User: One helix tyrosine on my target, a DUF2087 domain-containing protein from Bacillota, meets both chains of my antibody Fv.

Target: MKNKNLDAFYQKMPFHIHQIPRKQEPRYMILTLAAAQLPDQELSEQELNAILKPMYEDFVELRRYLVDYGLLTRSRDGSCYHVVCPDLN

Starting design: VH: QVQLVQSGAEVKKPGASVKVSCKASGYTFTDHNINWMRQAPGQGLEWMGWIVPRSGLTTYADKFQGRVTFTLDTSISTAYMELSRLRSDDTAVYYCARIFNGPRGRYIDKWGQGTLVTVSS VL: DVVMTQSPLSLPVTLGQPASISCRSSQSLLFRKGIYFLHWYLQKPGQSPQLLIYLASKRAWGVPDRFSGSGSGTDFTLKISRVEAEDVGVYYCMQTLGLTHTFGQGTKLEIK

In silico complex, binder last:
């Protein structure tokens, strides 16, 4: 972890965000942790929302931030999503 | 074919501002973020920040915070970088670049041709 | 900010010989298991930079297989197995893991 003050914003088990930080550096760190929870596969919006809902109350805001910061890829019509990382074995 | 075409060279006096344009073509402008870099003569690449075309969200490198502004005109697929209170050490080639966000990673895959900004008294 | 340190900064090489460029980061570039957000670019004289290697080891489209990347954690290497005249230029490593992105200082490759 790069910032010791992140503990106020989330819990690890189960992963849940209490508040998305207002400052960009801690915000990005929380978003990176959220992205790490996502499976490395293509997901429909419905499938993604089901994974995000337990993570954060405003899961639509969370989804938008993940796309904006380049941690999540979205197709042009919004029909599918994929986390930004290469495949692992 | 993805292209990023930048505005032409500029000569400015210290204390002025400069606005460089970057017109994107060959892809959906809102799908990928735009990074800005510069390179002083004989020097290395320096990252200035990025902008998200979909939302207008910006991130600036600390060195440029307070002097640089990134803006967009999505109707013409164009990004802008404005640098104010210019000094002679702002003389550089300024680049825009697309950061590709896909299932295979996040990296710059296309660069504009660069815009020379010369600041001299 | 993540500091990226390249060595050497100047690299004269005989045509046909191998070349090796090191890049070290002030903190780990690991995103997920086995995934490092470290990339290599070549800026040929008078040109914009071009992508060579992304995610530490993956060659960009059209890049010859004499270019290879490796490394993990904070220590990364770009290798050219047999240097050709068209390889002249300045090589940069770049990290995109953080909110802010940073380049190494550059390594100027010249034919001696």
């Amino acid at each position: 972890m790069k910032n010791k003050n992140l503990d106020a914003f989330y819990q690890k088990m189960p992963f849940h965000i209490h508040q998305i930080p207002r400052k960009q550096e801690p915000r990005y760190m929380i978003l990176t942790l959220a992205a790490a929870q996502l499976p490395d596969q293509e997901l429909s919006e419905q499938e993604l929302n089901a994974i995000l809902k337990p993570m954060y109350e405003d899961f639509v805001e969370l989804r938008r931030y993940l796309v904006d910061y380049g941690l999540l890829t979205r197709s042009r019509d919004g029909s599918c999503y994929h986390v930004v990382c290469p495949d692992l074995n | 074919q993805v292209q990023l075409v930048q505005s032409g060279a500029e000569v400015k006096k210290p204390g002025a501002s400069v606005k460089v344009s970057c017109k994107a073509s060959g892809y959906t402008f809102t799908d990928h973020n735009i990074n800005w870099m510069r390179q002083a003569p004989g020097q290395g690449l320096e990252w200035m920040g990025w902008i998200v075309p979909r939302s207008g969200l910006t991130t600036y490198a600390d060195k440029f915070q307070g002097r640089v502004t990134f803006t967009l005109d999505t109707s013409i697929s164009t990004a802008y970088m404005e640098l104010s209170r210019l000094r002679s050490d702002d003389t550089a080639v300024y680049y825009c670049a697309r950061i590709f966000n896909g299932p295979r990673g996040r990296y710059i895959d296309k660069w504009g041709q660069g815009t020379l900004v010369t600041v001299s008294s | 900010d993540v500091v990226m340190t390249q060595s050497p900064l100047s690299l004269p090489v005989t045509l046909g010989q191998p070349a090796s460029i090191s890049c070290r980061s002030s903190q780990s570039l690991l995103f997920r298991k086995g995934i490092y957000f470290l990339h290599w670019y070549l800026q040929k004289p008078g040109q914009s930079p071009q992508l060579l290697i992304y995610l530490a080891s993956k060659r960009a489209w059209g890049v010859p297989d004499r270019f290879s990347g490796s490394g993990s954690g904070t220590d990364f290497t770009l290798k050219i197995s047999r240097v050709e005249a068209e390889d002249v230029g300045v090589y940069y490593c770049m990290q995109t893991l953080g909110l802010t992105h940073t380049f190494g200082q550059g390594t100027k490759l010249e034919i001696k």

What surrounds that tyrosine?

Expert: Tyr69 lies against H:Trp50, H:Leu57 and L:Leu99, and its backbone hydrogen-bonds to H:Arg106. H: and L: mark the binder's heavy and light chains, each numbered sequentially; unprefixed residues are the target's. Every structure and outcome here is predicted, and none is measured.

User: The first round is H:G105S/L:F31L. H:Gly105 grazes Val84 and Cys85, and L:Phe31 rests on Leu71. Is the binder predicted to get stickier?

Expert: Yes, stickier in the prediction, so this becomes the working design. L:Leu31 settles against Val84 and Cys85, while H:Ser105 makes no lasting contact. The pose shifts, and H:Arg104 gains a salt bridge to Asp40. Leucine may suit that nonpolar patch, but neither swap is tested alone.

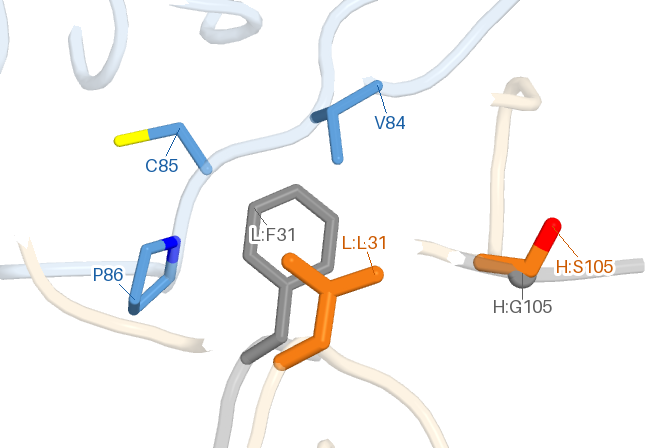
L:F31L/H:G105S near Val84, Cys85 and Pro86, with old side chains gray, new ones orange and target residues blue. Dashes in these pictures mark polar contacts in a single prediction; the text counts only contacts that most of the models share.

User: Next is H:R54L/L:L99Y. H:Arg54 brushes Val67, and L:Leu99 sits against Gln24, Glu25, Tyr28 and Tyr69. Is predicted binding up, down or flat?

Expert: Down, as computed, so neither swap stays. H:Leu54 skims Arg74, and L:Tyr99 keeps the old contacts except Tyr69. The ring may fit less well than leucine, though either swap could be responsible.

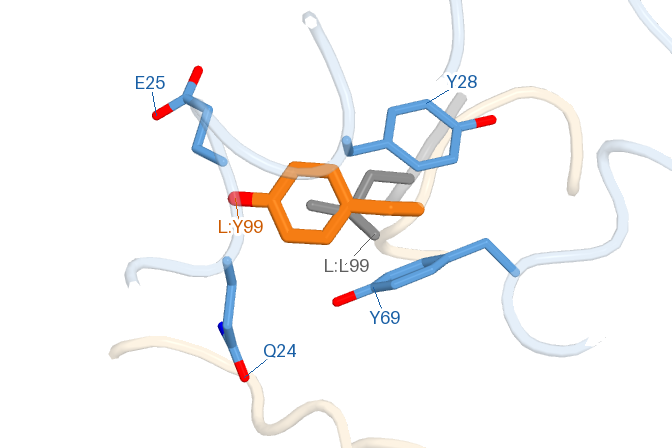
L:L99Y beside Gln24, Glu25, Tyr28 and Tyr69.

User: H:Pro103 leans on His82. Briefly, how does H:P103W change modelled binding?

Expert: It sharply erodes modelled binding and is dropped. H:Trp103 meets Asp40 and Val83 and hydrogen-bonds to the Leu38 backbone. The pose shifts, losing contacts with Arg76, Asp68 and Gln24. In this setting, accommodating the large ring seems to cost contacts elsewhere.

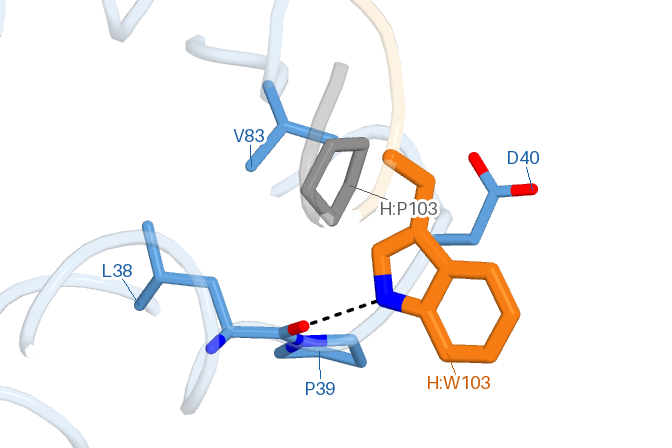
H:P103W with Leu38, Pro39, Asp40 and Val83.

User: L:Leu97 touches Pro86, and its backbone hydrogen-bonds to Tyr28. True or false: L:L97T is expected to outperform the working design.

Expert: False, it is expected to underperform badly, so leucine stays. L:Thr97 only grazes Tyr28, and the pose shifts. The shorter, more polar threonine probably cannot replace leucine's packing against Pro86.

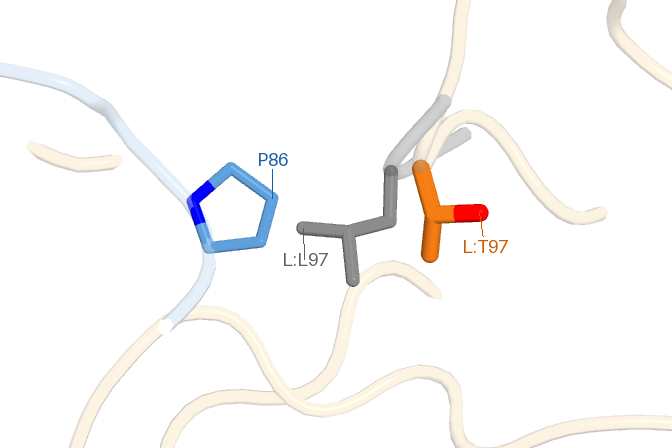
L:L97T next to Pro86.

User: Now take H:P103W/L:K58N/L:T96N. H:Pro103 rests on His82, while L:Lys58 and L:Thr96 have no regular target partner. Is predicted binding unchanged?

Expert: No, predicted binding goes up, and all three swaps carry forward. H:Trp103 now lies across Glu42, Thr73, Ser75, Cys80, Tyr81 and His82, and H:Arg104 gains a backbone hydrogen bond to Thr73. Neither asparagine holds the target. Since tryptophan alone fares poorly, one or both may indirectly help it reach this broad surface.

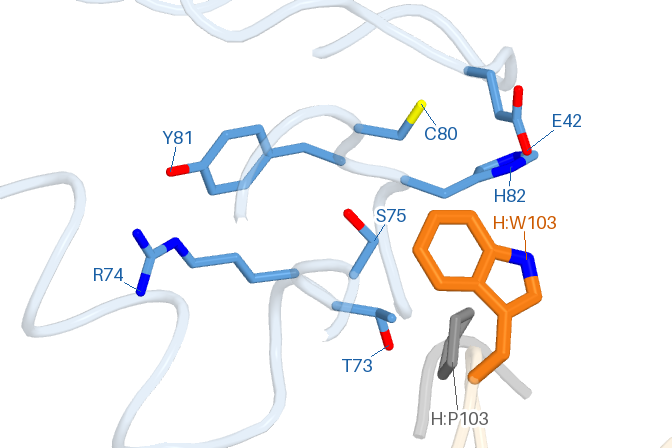
H:P103W among Glu42, Thr73, Ser75, Cys80, Tyr81 and His82.

User: H:Arg104 pairs with Asp40 and contacts Thr73, His82, Val83 and Val84. L:Arg32 pairs with Asp40 and Asp87 and hydrogen-bonds to the Cys85 backbone. Does H:R104K/L:R32I make the modelled binder stickier?

Expert: No, it is modelled as less sticky, so both arginines remain. The binder adopts a different pose, with H:Lys104 against Ala36 and L:Ile32 just reaching it. Losing the arginines' salt bridges and hydrogen bonds probably matters, but their shares cannot be separated.

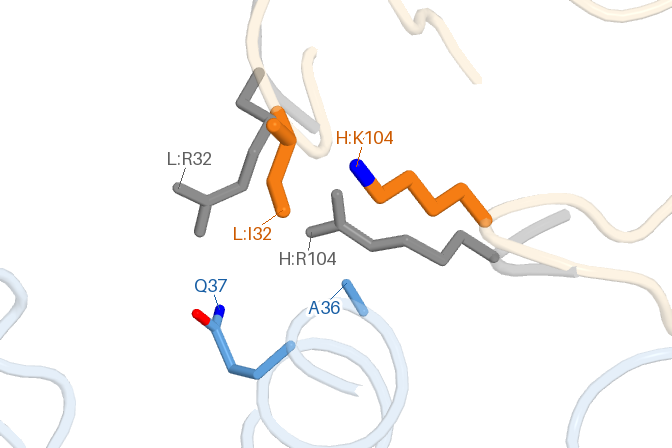
H:R104K/L:R32I near Ala36 and Gln37.

User: H:Thr59 lightly touches Gln24 and Tyr69. Up, down or flat: computed binding after H:T59E?

Expert: Computed binding is down, and threonine stays. H:Glu59 merely brushes Gln24, and L:Leu99 loses Glu25. An added negative charge may be unwelcome near that acidic residue.

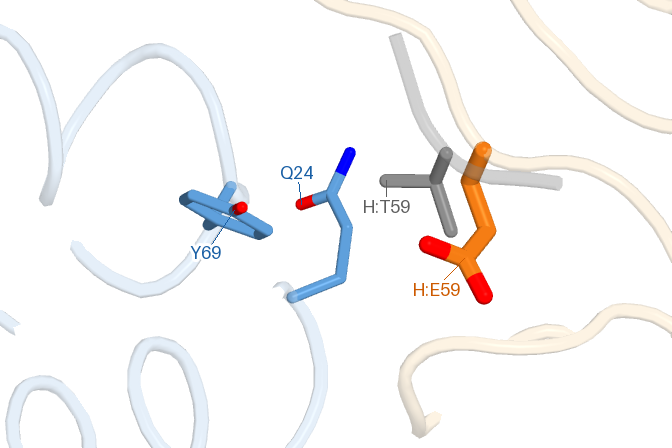
H:T59E beside Gln24 and Tyr69.

User: H:Arg54 now sits close to Arg74, another positive charge. What does H:R54D do to predicted binding?

Expert: It boosts predicted binding and joins the working design. H:Asp54 has no stable target contact, while L:Arg32 loses its Asp87 salt bridge and L:Leu99 loses Glu25. Relief of charge repulsion is the likely benefit. The earlier leucine also removes the charge, but its companion swap obscures the effect.

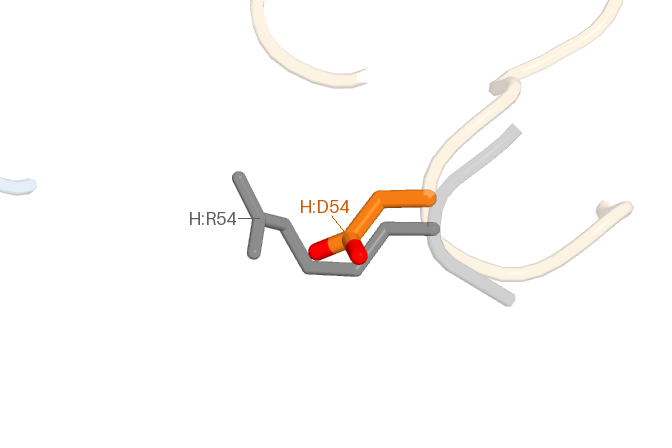
H:R54D, with no target residue near enough to draw.

User: H:Arg104 still holds Asp40, Thr73 and His82 through Val84, while L:Leu30 grazes Pro86. True or false: H:R104Y/L:L30V is predicted to beat the working design.

Expert: False, it is predicted to fall far behind and is set aside. H:Tyr104 keeps only His82. L:Val30 gains packing and a backbone hydrogen bond with Asp87, but L:Arg32 releases Cys85. Losing the H:Arg104 network is a plausible cause, though the valine may contribute.

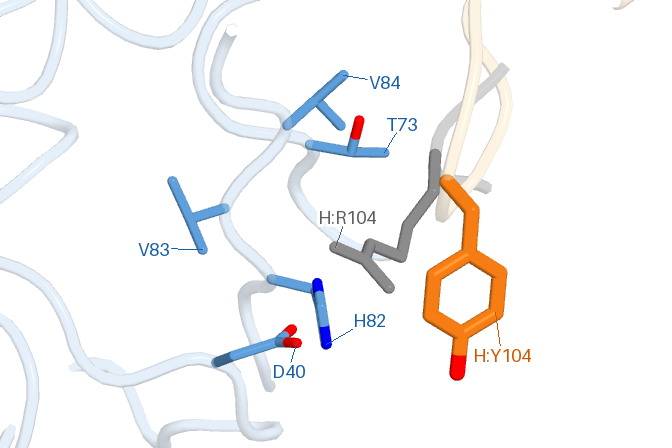
H:R104Y with Asp40, Thr73, His82, Val83 and Val84.

User: H:Gly102 just reaches Thr73. Does H:G102V leave modelled binding unchanged?

Expert: No, modelled binding drops steeply, so glycine stays. H:Val102 still only skims Thr73, but H:Arg104 loses Val83 and Val84. The loop may need glycine's backbone freedom to position that arginine.

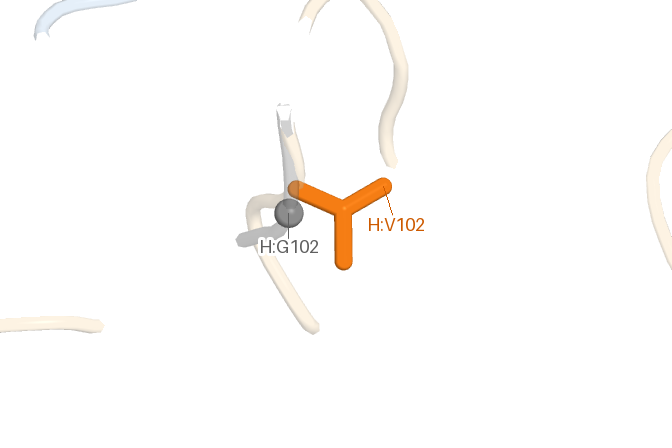
H:G102V, with no target residue within drawing range.

User: H:Val52 rests against Asp68, and L:Leu99 against Tyr28 and Tyr69. Is H:V52N/L:L99N expected to be stickier?

Expert: No, it is expected to be far less sticky and is discarded. No reliable pose emerges, so the new contacts are unknown. Polar asparagines may be poor substitutes for nonpolar packing on the helices, but neither swap is isolated.

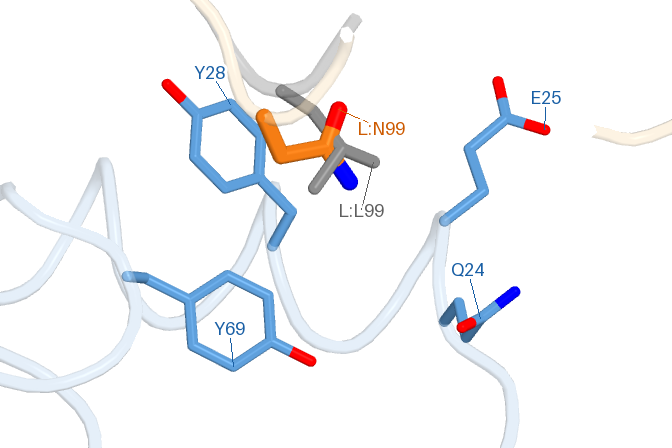
L:L99N with Gln24, Glu25, Tyr28 and Tyr69.

User: H:Arg106 hydrogen-bonds to the Gly70 backbone. Is predicted binding up, down or flat after H:R106V?

Expert: Far down in the prediction, so arginine remains. H:Val106 only brushes Gly70 and Thr73. Despite new hydrogen bonds elsewhere, H:Trp103 loses Thr73 and H:Arg104 loses Val83 and Val84. Valine's side chain cannot donate a hydrogen bond, and that link may steady the whole loop.

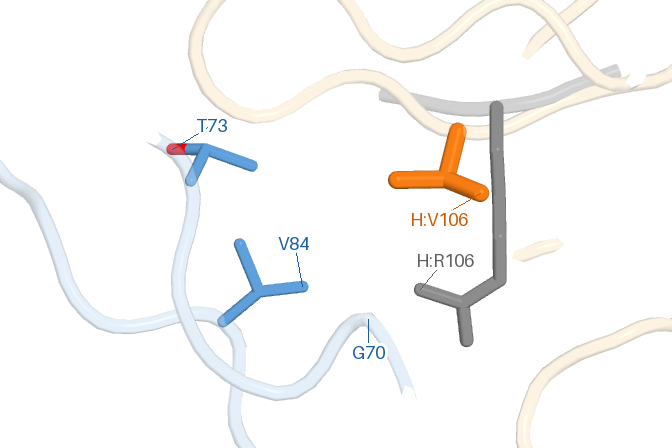
H:R106V near Gly70, Thr73 and Val84.

User: H:Trp103 covers the surface around Thr73 and His82, while L:Thr100 has no lasting target contact. How does H:W103P/L:T100P change computed binding?

Expert: It greatly erodes computed binding, and neither swap is kept. H:Pro103 hardly reaches Thr73 and His82. The pose shifts and H:Arg104 loses several contacts, although H:Asp54 gains a salt bridge to Arg74. Lost ring packing probably hurts, and L:Pro100 might also distort its own loop.

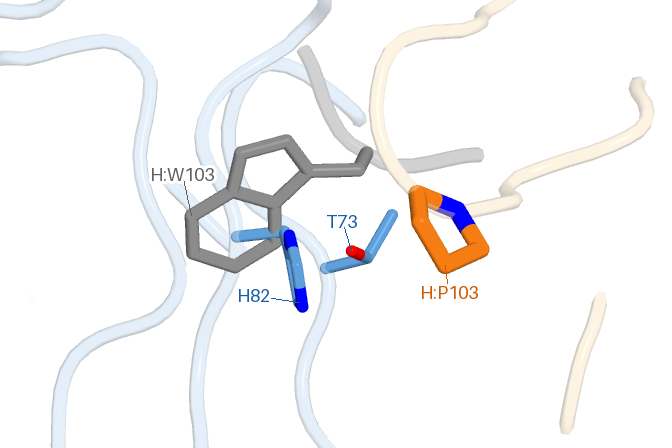
H:W103P beside Thr73 and His82.

User: H:W103P/L:R32I replaces that same tryptophan and the arginine holding Asp40 and Cys85. True or false: it would outperform the working design in the prediction.

Expert: False, it is predicted to underperform, so the working design stands. In a different pose, H:Pro103 meets Asp40 and Val83 and forms a backbone hydrogen bond with Ala36. L:Ile32 finds no steady partner. Both swaps remove apparent anchors, so either could explain the decline.

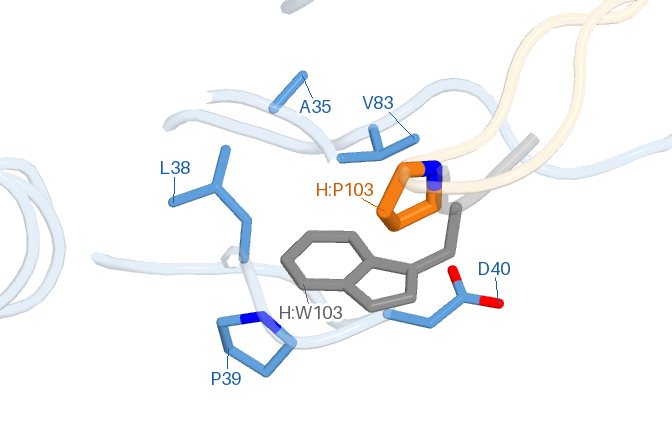
H:W103P with Ala35, Leu38, Pro39, Asp40 and Val83.

User: H:Val52 touches Asp68, H:Thr59 skims Gln24 and Tyr69, and H:Arg106 bonds to Gly70. Does H:V52Y/H:T59N/H:R106H leave predicted binding unchanged?

Expert: No, predicted binding falls a long way, and this round's swaps are dropped. The pose is too uncertain for contacts to explain why. Tyrosine might crowd Asp68, or histidine might fall short of Gly70.

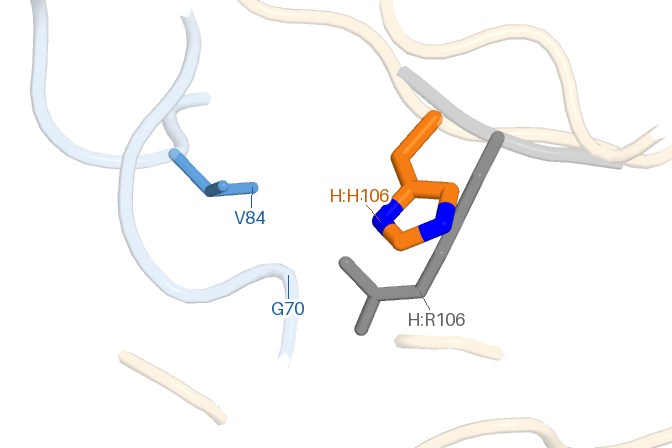
H:R106H with Gly70 and Val84.

User: Which design comes out best overall?

Expert: The one carrying H:R54D/H:P103W/H:G105S and L:F31L/L:K58N/L:T96N. It is predicted to bind far better than the start, with a confidently modelled interface.

Final design: VH: QVQLVQSGAEVKKPGASVKVSCKASGYTFTDHNINWMRQAPGQGLEWMGWIVPDSGLTTYADKFQGRVTFTLDTSISTAYMELSRLRSDDTAVYYCARIFNGWRSRYIDKWGQGTLVTVSS VL: DVVMTQSPLSLPVTLGQPASISCRSSQSLLLRKGIYFLHWYLQKPGQSPQLLIYLASNRAWGVPDRFSGSGSGTDFTLKISRVEAEDVGVYYCMQNLGLTHTFGQGTKLEIK

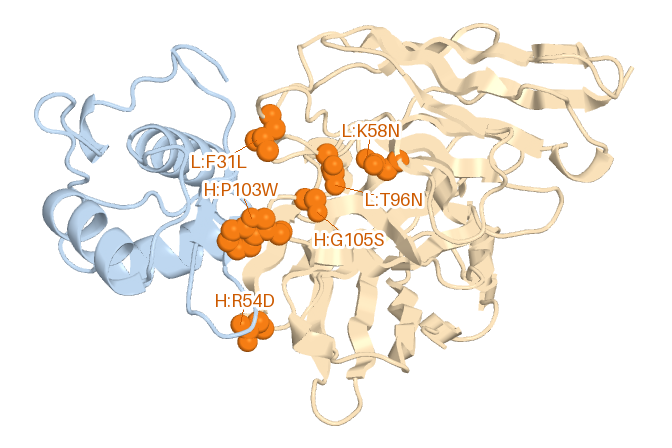
The whole final complex, with the target pale blue, the binder pale orange and side chains that differ from the start as orange spheres.

User: So what does this target want from a binder?

Expert: On the strands and nearby loops, the predictions favor a broad aromatic ring at H:Trp103, though only in the company of the light-chain asparagine swaps. They favor long, positive hydrogen-bond donors: H:Arg104 and L:Arg32 at Asp40, and H:Arg106 at the Gly70 backbone. H:Gly102 appears to let the heavy-chain loop fit.

Nonpolar side chains do much of the rest. L:Leu31, L:Phe37 and L:Leu97 cover Val84 through Pro86, while H:Trp50, H:Val52, H:Leu57 and L:Leu99 cover the helices around Tyr69. H:Ser55 adds a hydrogen bond to Asp68, and H:Asp31 pairs with Arg76.

The predictions argue against arginine facing Arg74, where H:Asp54 does better, against glutamate in place of H:Thr59, and against valine in place of H:Gly102. They also discourage shortening the anchoring arginines or making the packing leucines polar, although several of those lessons rest on combined swaps.